A tyrosine in a surface loop, flanked by a proline and an arginine, lies at the heart of this site on a ricin B lectin domain-containing protein from Rhizoctonia solani. The binder is a 64-residue miniprotein. However reasonable they look, all structures and binding outcomes here are computed, not measured.

Target sequence: MASLAPGQYFIRAVSQKDPGSDLFATHQGPGNQVEVAPRGAGPQVWEVTPASDQGGHNIRPIELNNLDSAYLRNMMNGTVILGDRQFLRVNAQDGYYNIWGPYRGGTYGAPDWIGVIDGKLVQRTQHDPPPSLDSYLWEFIPA

Starting binder: SIEEAVERLAKIVERKGLKKAAEKVKRDGLKNLLAVAEDAVNEHFEIFGEPDEELYKFAKKLMQ

Co-folded model of the target and the binder:
């Protein structure tokens, strides 16, 4: 699967624990933790742009794409919010994508994943116990 | 000892080749150490493509 092209997307959580779920990344405004919700339950269209000429991605809601403080980003406390621009890696995996952020480094080959717990976007390392994430793969559906 | 923590971060970022972070530590380290440490974590990930545990643990300690 090729690198994710720049564009506008719905970002669907791919859940192995609940295969019937149809939940989408949905922001709660700047500074607030991002959640998942059914399609149409809130603002769910995201603009993906290149983060730099060295790769990576920036992700922010289309209706707030004129704000420098409304990017999808990990926080060191483990929450994922809308905030200051952050370099993210969106990698093809298993027919979908994962999203890696910059925190909880150290162990060789141990990325920090954006996933879902109890309807909220969080970041966790690859070495967290597997049941800690309800989902960690994402489908990017062109809007 | 905020001054000691700033000097430690300065050494870490210089050793890891994080040029922007090194400038920020000098400019803003005393008044915004956590923000500067967080910026160093992000710069490392952007340059090297992987998280850095030393920088993350440094910044995490400041949150406590």

That tyrosine is the target's Y103. From the binder's third helix, V41 rests against it and P102, N42 hydrogen-bonds to it and Q86, and F45 and E46 meet the target's F87. From the fourth helix, Y56, A59 and M63 gather around the target's M76. Each variant is compared with the parent sequence, the best design so far.

## Variant 1: E46Y

I'd call E46Y a loser for predicted binding. The binder's glutamate, on helix 3, lies against the target's F87. A tyrosine might seem a natural partner for that ring, but the variant cannot be placed reliably, so its contacts are unknown.

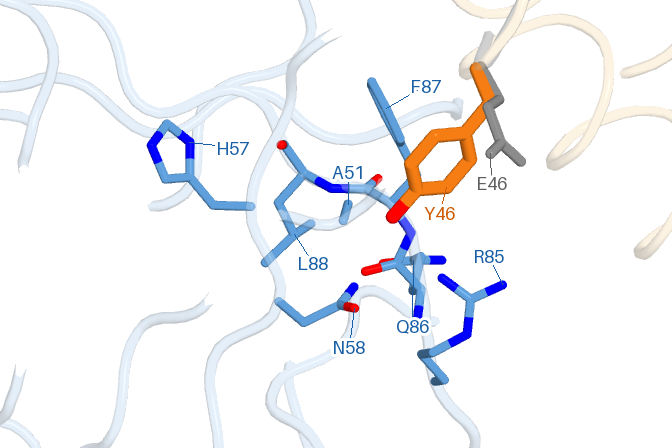
E46Y overlaid on the parent's pose, with the old side chain gray, the new one orange, and target residues including R85 and F87 blue. In every panel, a dashed line is a polar contact in that particular model; the discussion ignores those that don't recur across predictions.

## Variant 2: E46H

E46H weakens predicted binding. Histidine offers the target's F87 a smaller ring, yet again no dependable pose emerges. Both replacements remove a negative charge, which may matter on this arginine-rich surface.

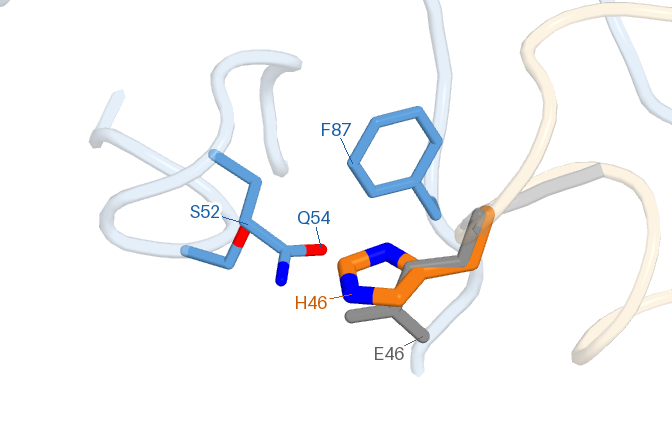
E46H overlaid on the parent's pose, with target S52, Q54 and F87.

## Variant 3: D52L

Computationally, the binder carrying D52L binds less well than the parent sequence. This loop aspartate only grazes the target's G105 and G106, and the leucine's placement is uncertain. The contacts do not explain the loss.

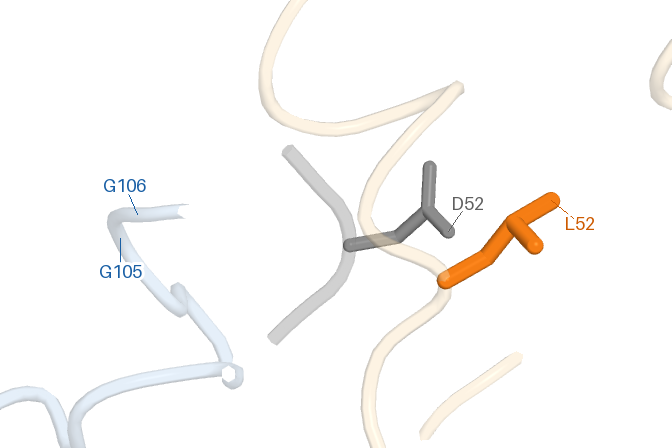
D52L with target G105 and G106.

## Variant 4: Y56E

From what the model says, Y56E likely diminishes binding. The tyrosine on helix 4 leans on the target's M76, Y103 and R104. Glutamate yields no trustworthy pose, perhaps because it gives up that packing without supplying a suitable replacement.

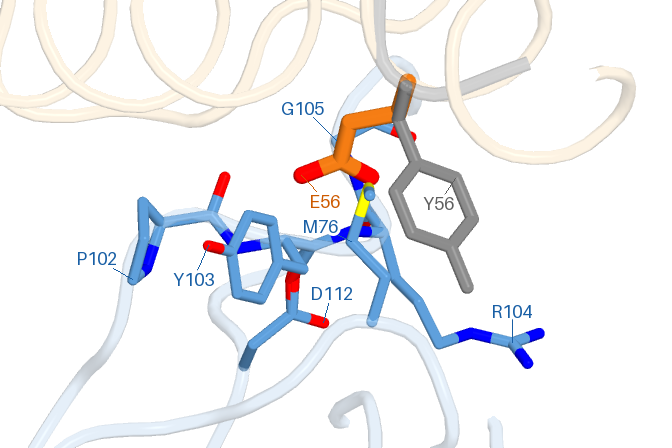
Y56E overlaid on the parent's pose, with target M76, Y103 and R104.

## Variant 5: G49S

Swapping in G49S is expected to leave a weaker binder. The loop glycine just brushes the target's R89, and the serine's contacts are unresolved. Glycine allows backbone angles that other residues resist, which this loop may need.

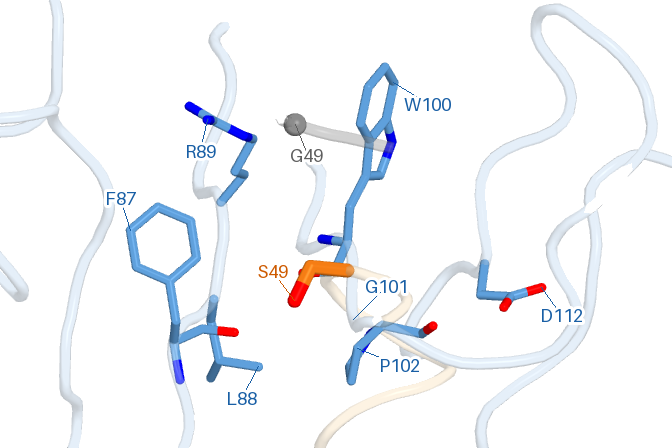
G49S overlaid on the parent's pose, with target F87, R89 and W100.

## Variant 6: D52N

The computed verdict on D52N is reduced binding. Asparagine keeps the shape of the aspartate skimming the target's G105 and G106, but gives no convincing pose. Taken with D52L, this suggests that the charge matters, possibly to the binder's own loop.

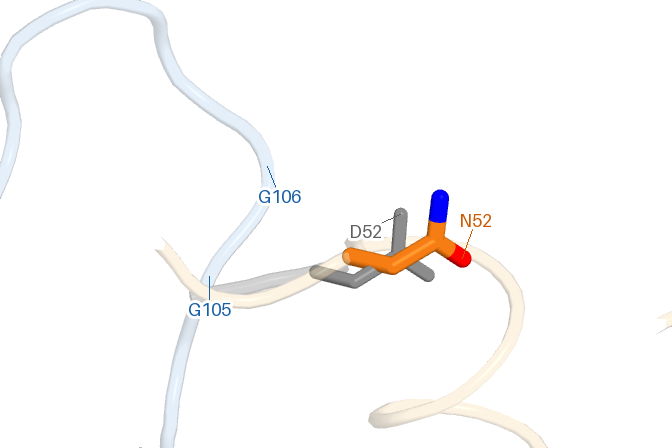
D52N overlaid on the parent's pose, with target G105 and G106.

## Variant 7: L34K

I'd call L34K a predicted loss for binding. The leucine on helix 3 has no consistent target contact, and the lysine variant cannot be positioned with confidence, so the contacts offer no explanation.

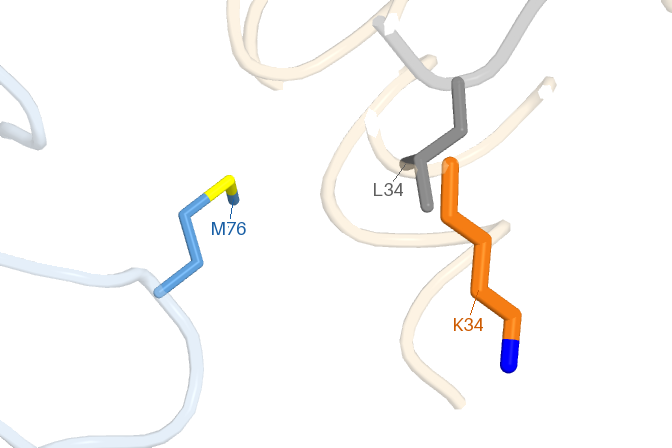
L34K with target M76.

## Variant 8: E38D

E38D improves predicted binding. The glutamate on helix 3 touches only the target's M76. Aspartate keeps that contact, forms a salt bridge with R73, and both rests against and hydrogen-bonds to Y103. The shorter side chain apparently positions the charge better, outweighing a lost contact between binder P51 and target G105. E38D joins the parent sequence.

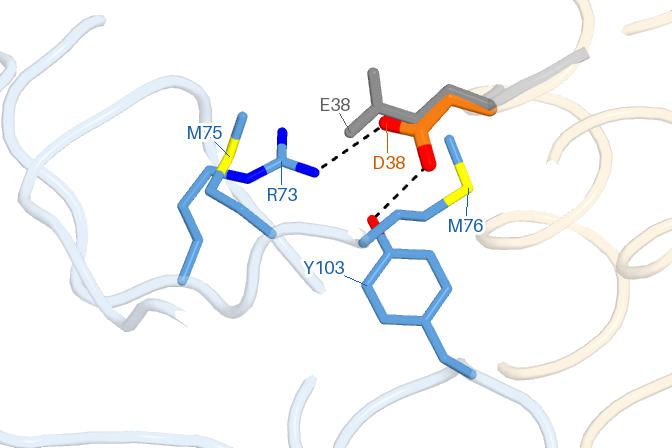
E38D with target R73, M76 and Y103.

## Variant 9: Y56N

Computationally, the binder carrying Y56N compares favorably with the parent sequence. Asparagine gives up the target's M76, stays against Y103 and R104, and hydrogen-bonds to the backbone of P102 and R104. An amide can both donate and accept hydrogen bonds, which may explain why it suits this loop where glutamate does not. Binder L34 now meets target M76. Y56N is carried forward with E38D.

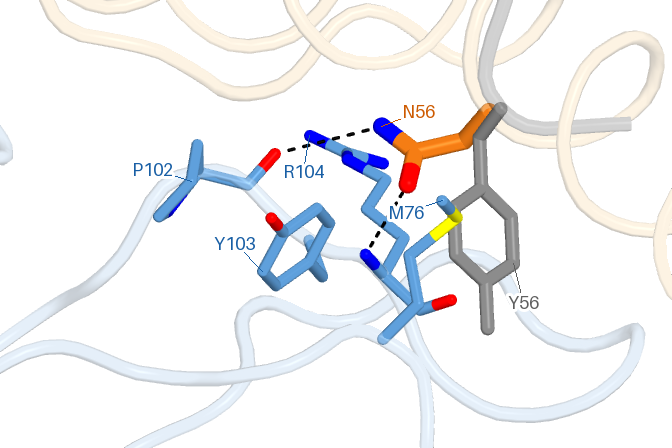
Y56N with target M76, P102, Y103 and R104.

## Variant 10: E46Y

From what the model says, E46Y likely diminishes binding sharply in this background. Binder E46 now forms a salt bridge with the target's R85 while touching F87. The variant has no reliable pose, and losing that charge pair is a plausible cause.

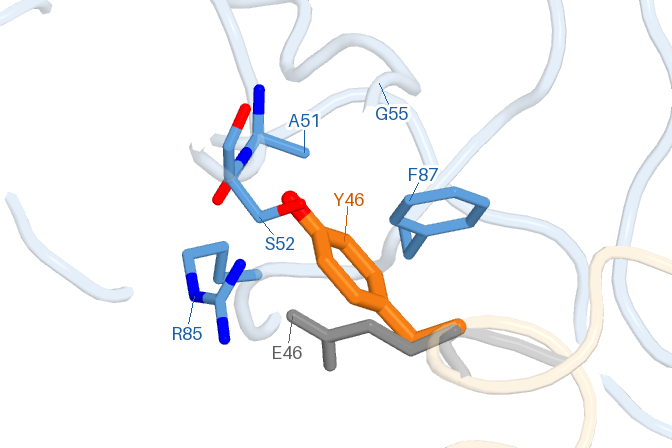
E46Y overlaid on the parent's pose, with target S52, R85 and F87.

## Variant 11: L34T

Swapping in L34T is predicted to leave a much weaker binder. Leucine reaches the target's M76, whereas threonine makes no lasting contact, and binder N42 also slips off target P102. A shorter, more polar side chain probably cannot cover the methionine.

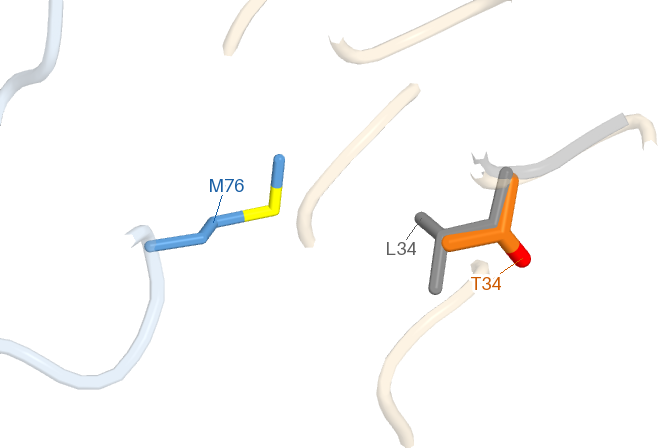
L34T with target M76.

## Variant 12: F45W

The modelled verdict on F45W is greatly reduced binding. The phenylalanine on helix 3 nestles among the target's F87, R89, W100, G101 and P102. Tryptophan may be too bulky for that space, though there is no dependable pose to confirm it.

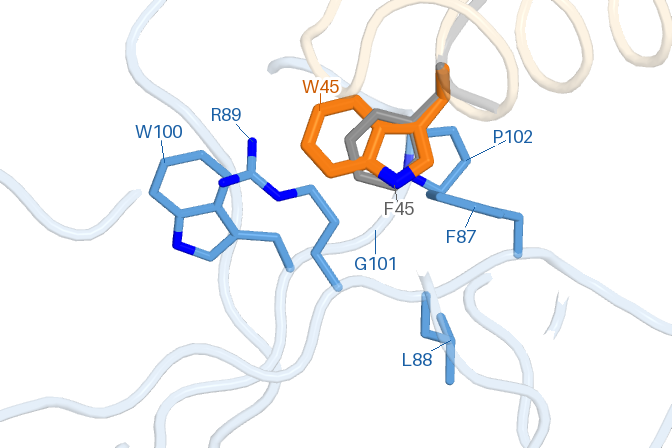
F45W overlaid on the parent's pose, with target F87, W100 and P102.

## Variant 13: D38L

I'd call D38L a heavy loser for predicted binding. Leucine could in principle suit the target's M76, but it cannot reproduce aspartate's salt bridge to R73 or hydrogen bond to Y103. Its own placement is uncertain.

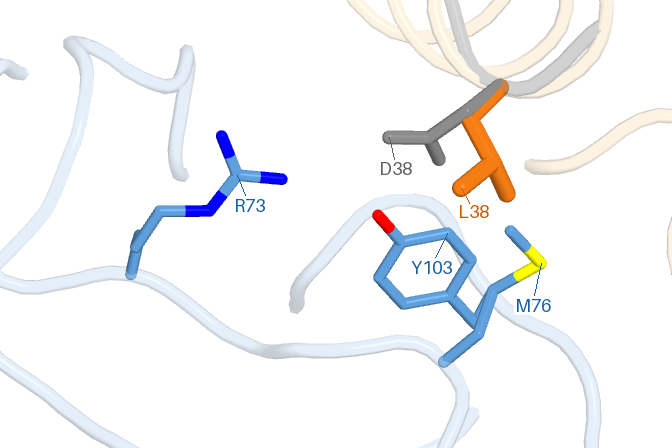
D38L overlaid on the parent's pose, with target R73, M76 and Y103.

## Variant 14: N56F

N56F weakens modelled binding. Phenylalanine lies against the target's M76, Y103 and R104, like the original tyrosine, but loses asparagine's hydrogen bonds to the target backbone. Those bonds seem to be worth more than the added nonpolar surface.

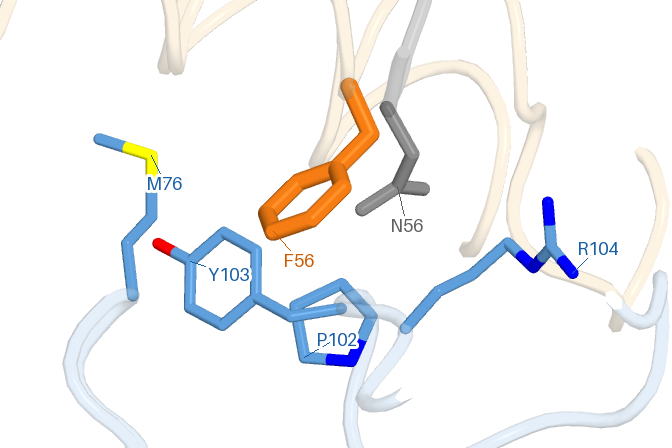
N56F with target M76, P102, Y103 and R104.

## Variant 15: F45N

Computationally, the binder carrying F45N binds far less well than the parent sequence. Asparagine keeps the target's F87 and P102 and hydrogen-bonds to the P102 backbone, but leaves R89, W100 and G101. Binder N56 loses its own bond to P102, binder N42 shifts its packing from P102 to Q86, and binder P51 leaves Y103. A polar amide probably fits poorly between a phenyl ring and a proline.

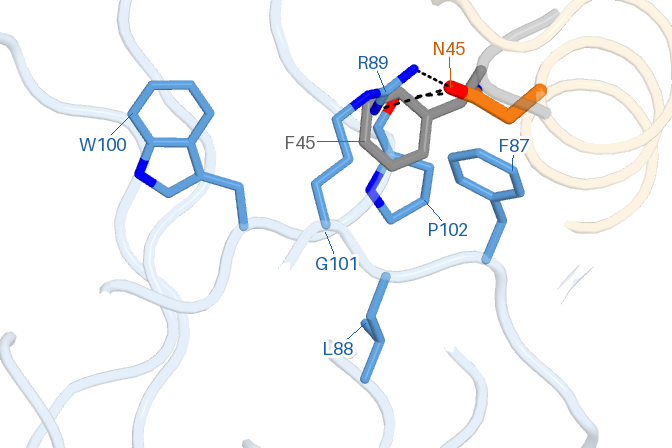
F45N with target F87, R89, W100 and P102.

## Variant 16: D38N

From what the model says, D38N likely diminishes binding a great deal. Asparagine matches aspartate's size and can still hydrogen-bond, but cannot form the salt bridge with the target's R73. Although the new contacts are unresolved, so close a substitution points to the importance of the charge.

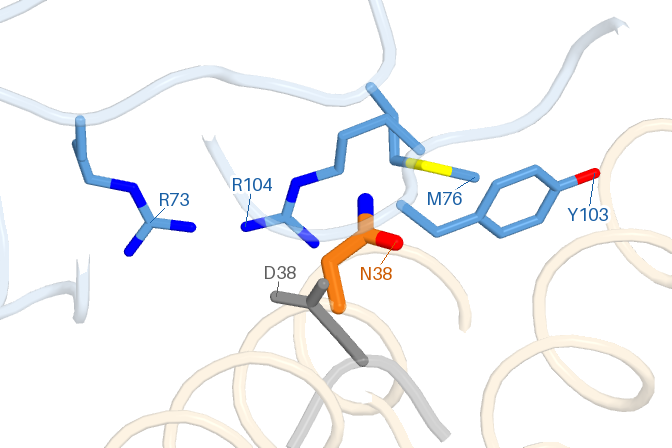
D38N with target R73, M76 and Y103.

## Variant 17: E46D

Swapping in E46D is expected to leave a far weaker binder. The charge survives, yet no credible pose does. Glutamate's extra length may be needed to reach the target's R85 while lying along F87.

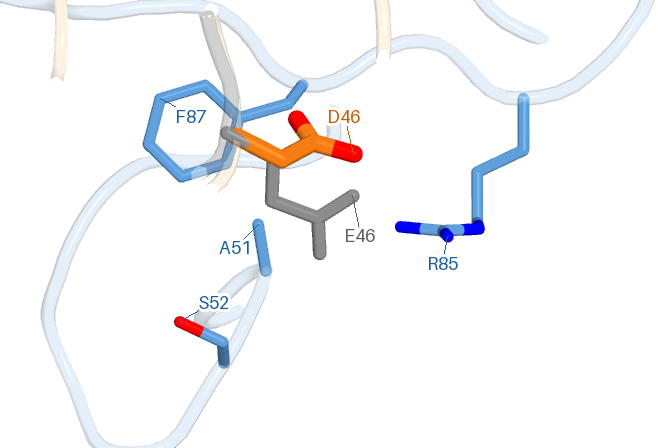
E46D overlaid on the parent's pose, with target R85 and F87.

## Variant 18: E53D

The computed verdict on E53D is essentially unchanged binding. On helix 4, glutamate hardly reaches the target's R104, while aspartate forms a salt bridge with it. Binder N42 gains a hydrogen bond to target Y103, and binder P51 loses contact with that ring. A new salt bridge need not bring a net gain, and the change is not kept.

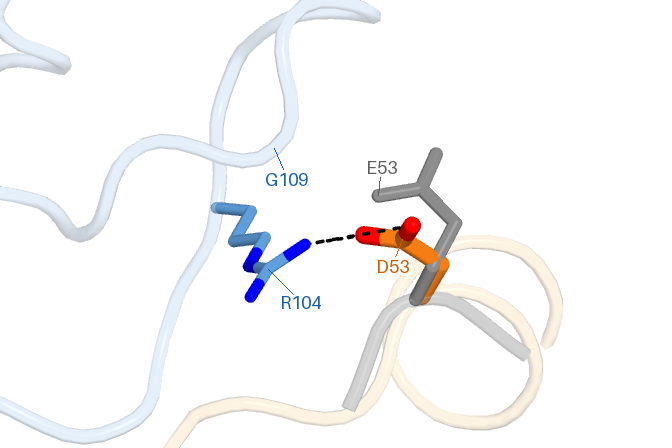
E53D with target R104 and G109.

## Variant 19: F45M

I'd call F45M a winner for predicted binding. Methionine keeps the target's F87 and P102 while letting go of R89, W100 and G101. Binder N42 trades its hydrogen bond to Q86 for one to the F87 backbone and settles against Q86, and the backbone of binder E46 bonds to target S52. Binder N42 and P51 both leave P102. A flexible side chain that stays nonpolar may let the helix seat better. F45M is kept.

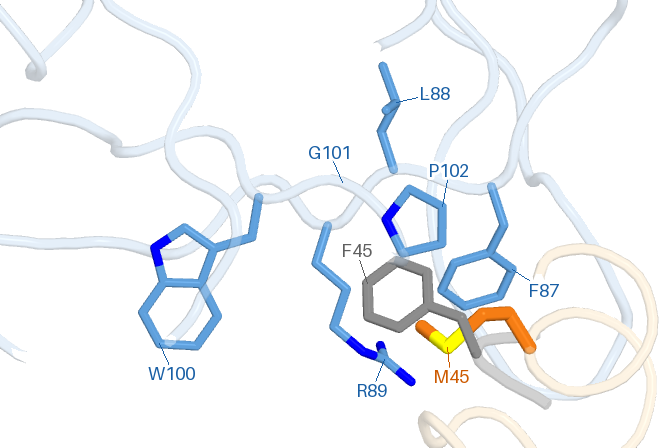
F45M with target F87, R89, W100 and P102.

## What the predictions favor

The best design is E38D/Y56N/F45M, which has a confidently modelled interface and is predicted to bind far better than the start.

Its sequence: SIEEAVERLAKIVERKGLKKAAEKVKRDGLKNLLAVADDAVNEHMEIFGEPDEELNKFAKKLMQ

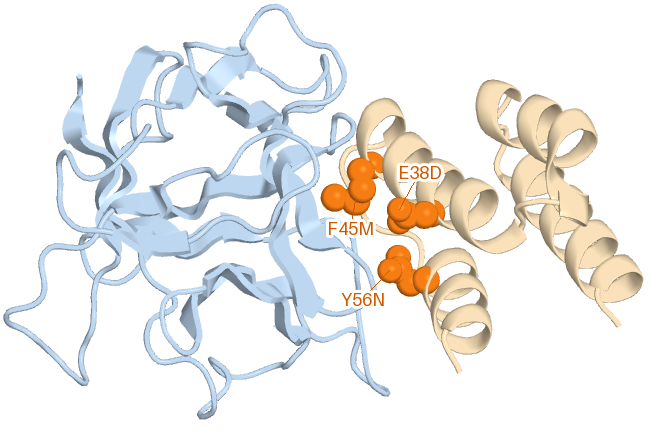
The whole complex, with the target pale blue, the binder pale orange and the E38D/Y56N/F45M side chains as orange spheres.

The predictions favor acids of particular lengths opposite the target's arginines: aspartate at binder position 38 for R73, and glutamate at 46 for R85. At 56 they favor a small amide that bonds to the target backbone beside Y103, and at 45 a flexible nonpolar side chain between F87 and P102. Leucine at 34 covers the target's M76 alongside binder A59 and M63. Those two, like binder V41 and N42, sit in the interface but are untested.

The predictions argue against neutralizing either acid, lengthening 38 or shortening 46. They also disfavor tryptophan or asparagine at 45, an aromatic ring or glutamate at 56, and lysine or threonine at 34. The binder's loop residues G49 and D52 appear best left alone, even though they start with little target contact.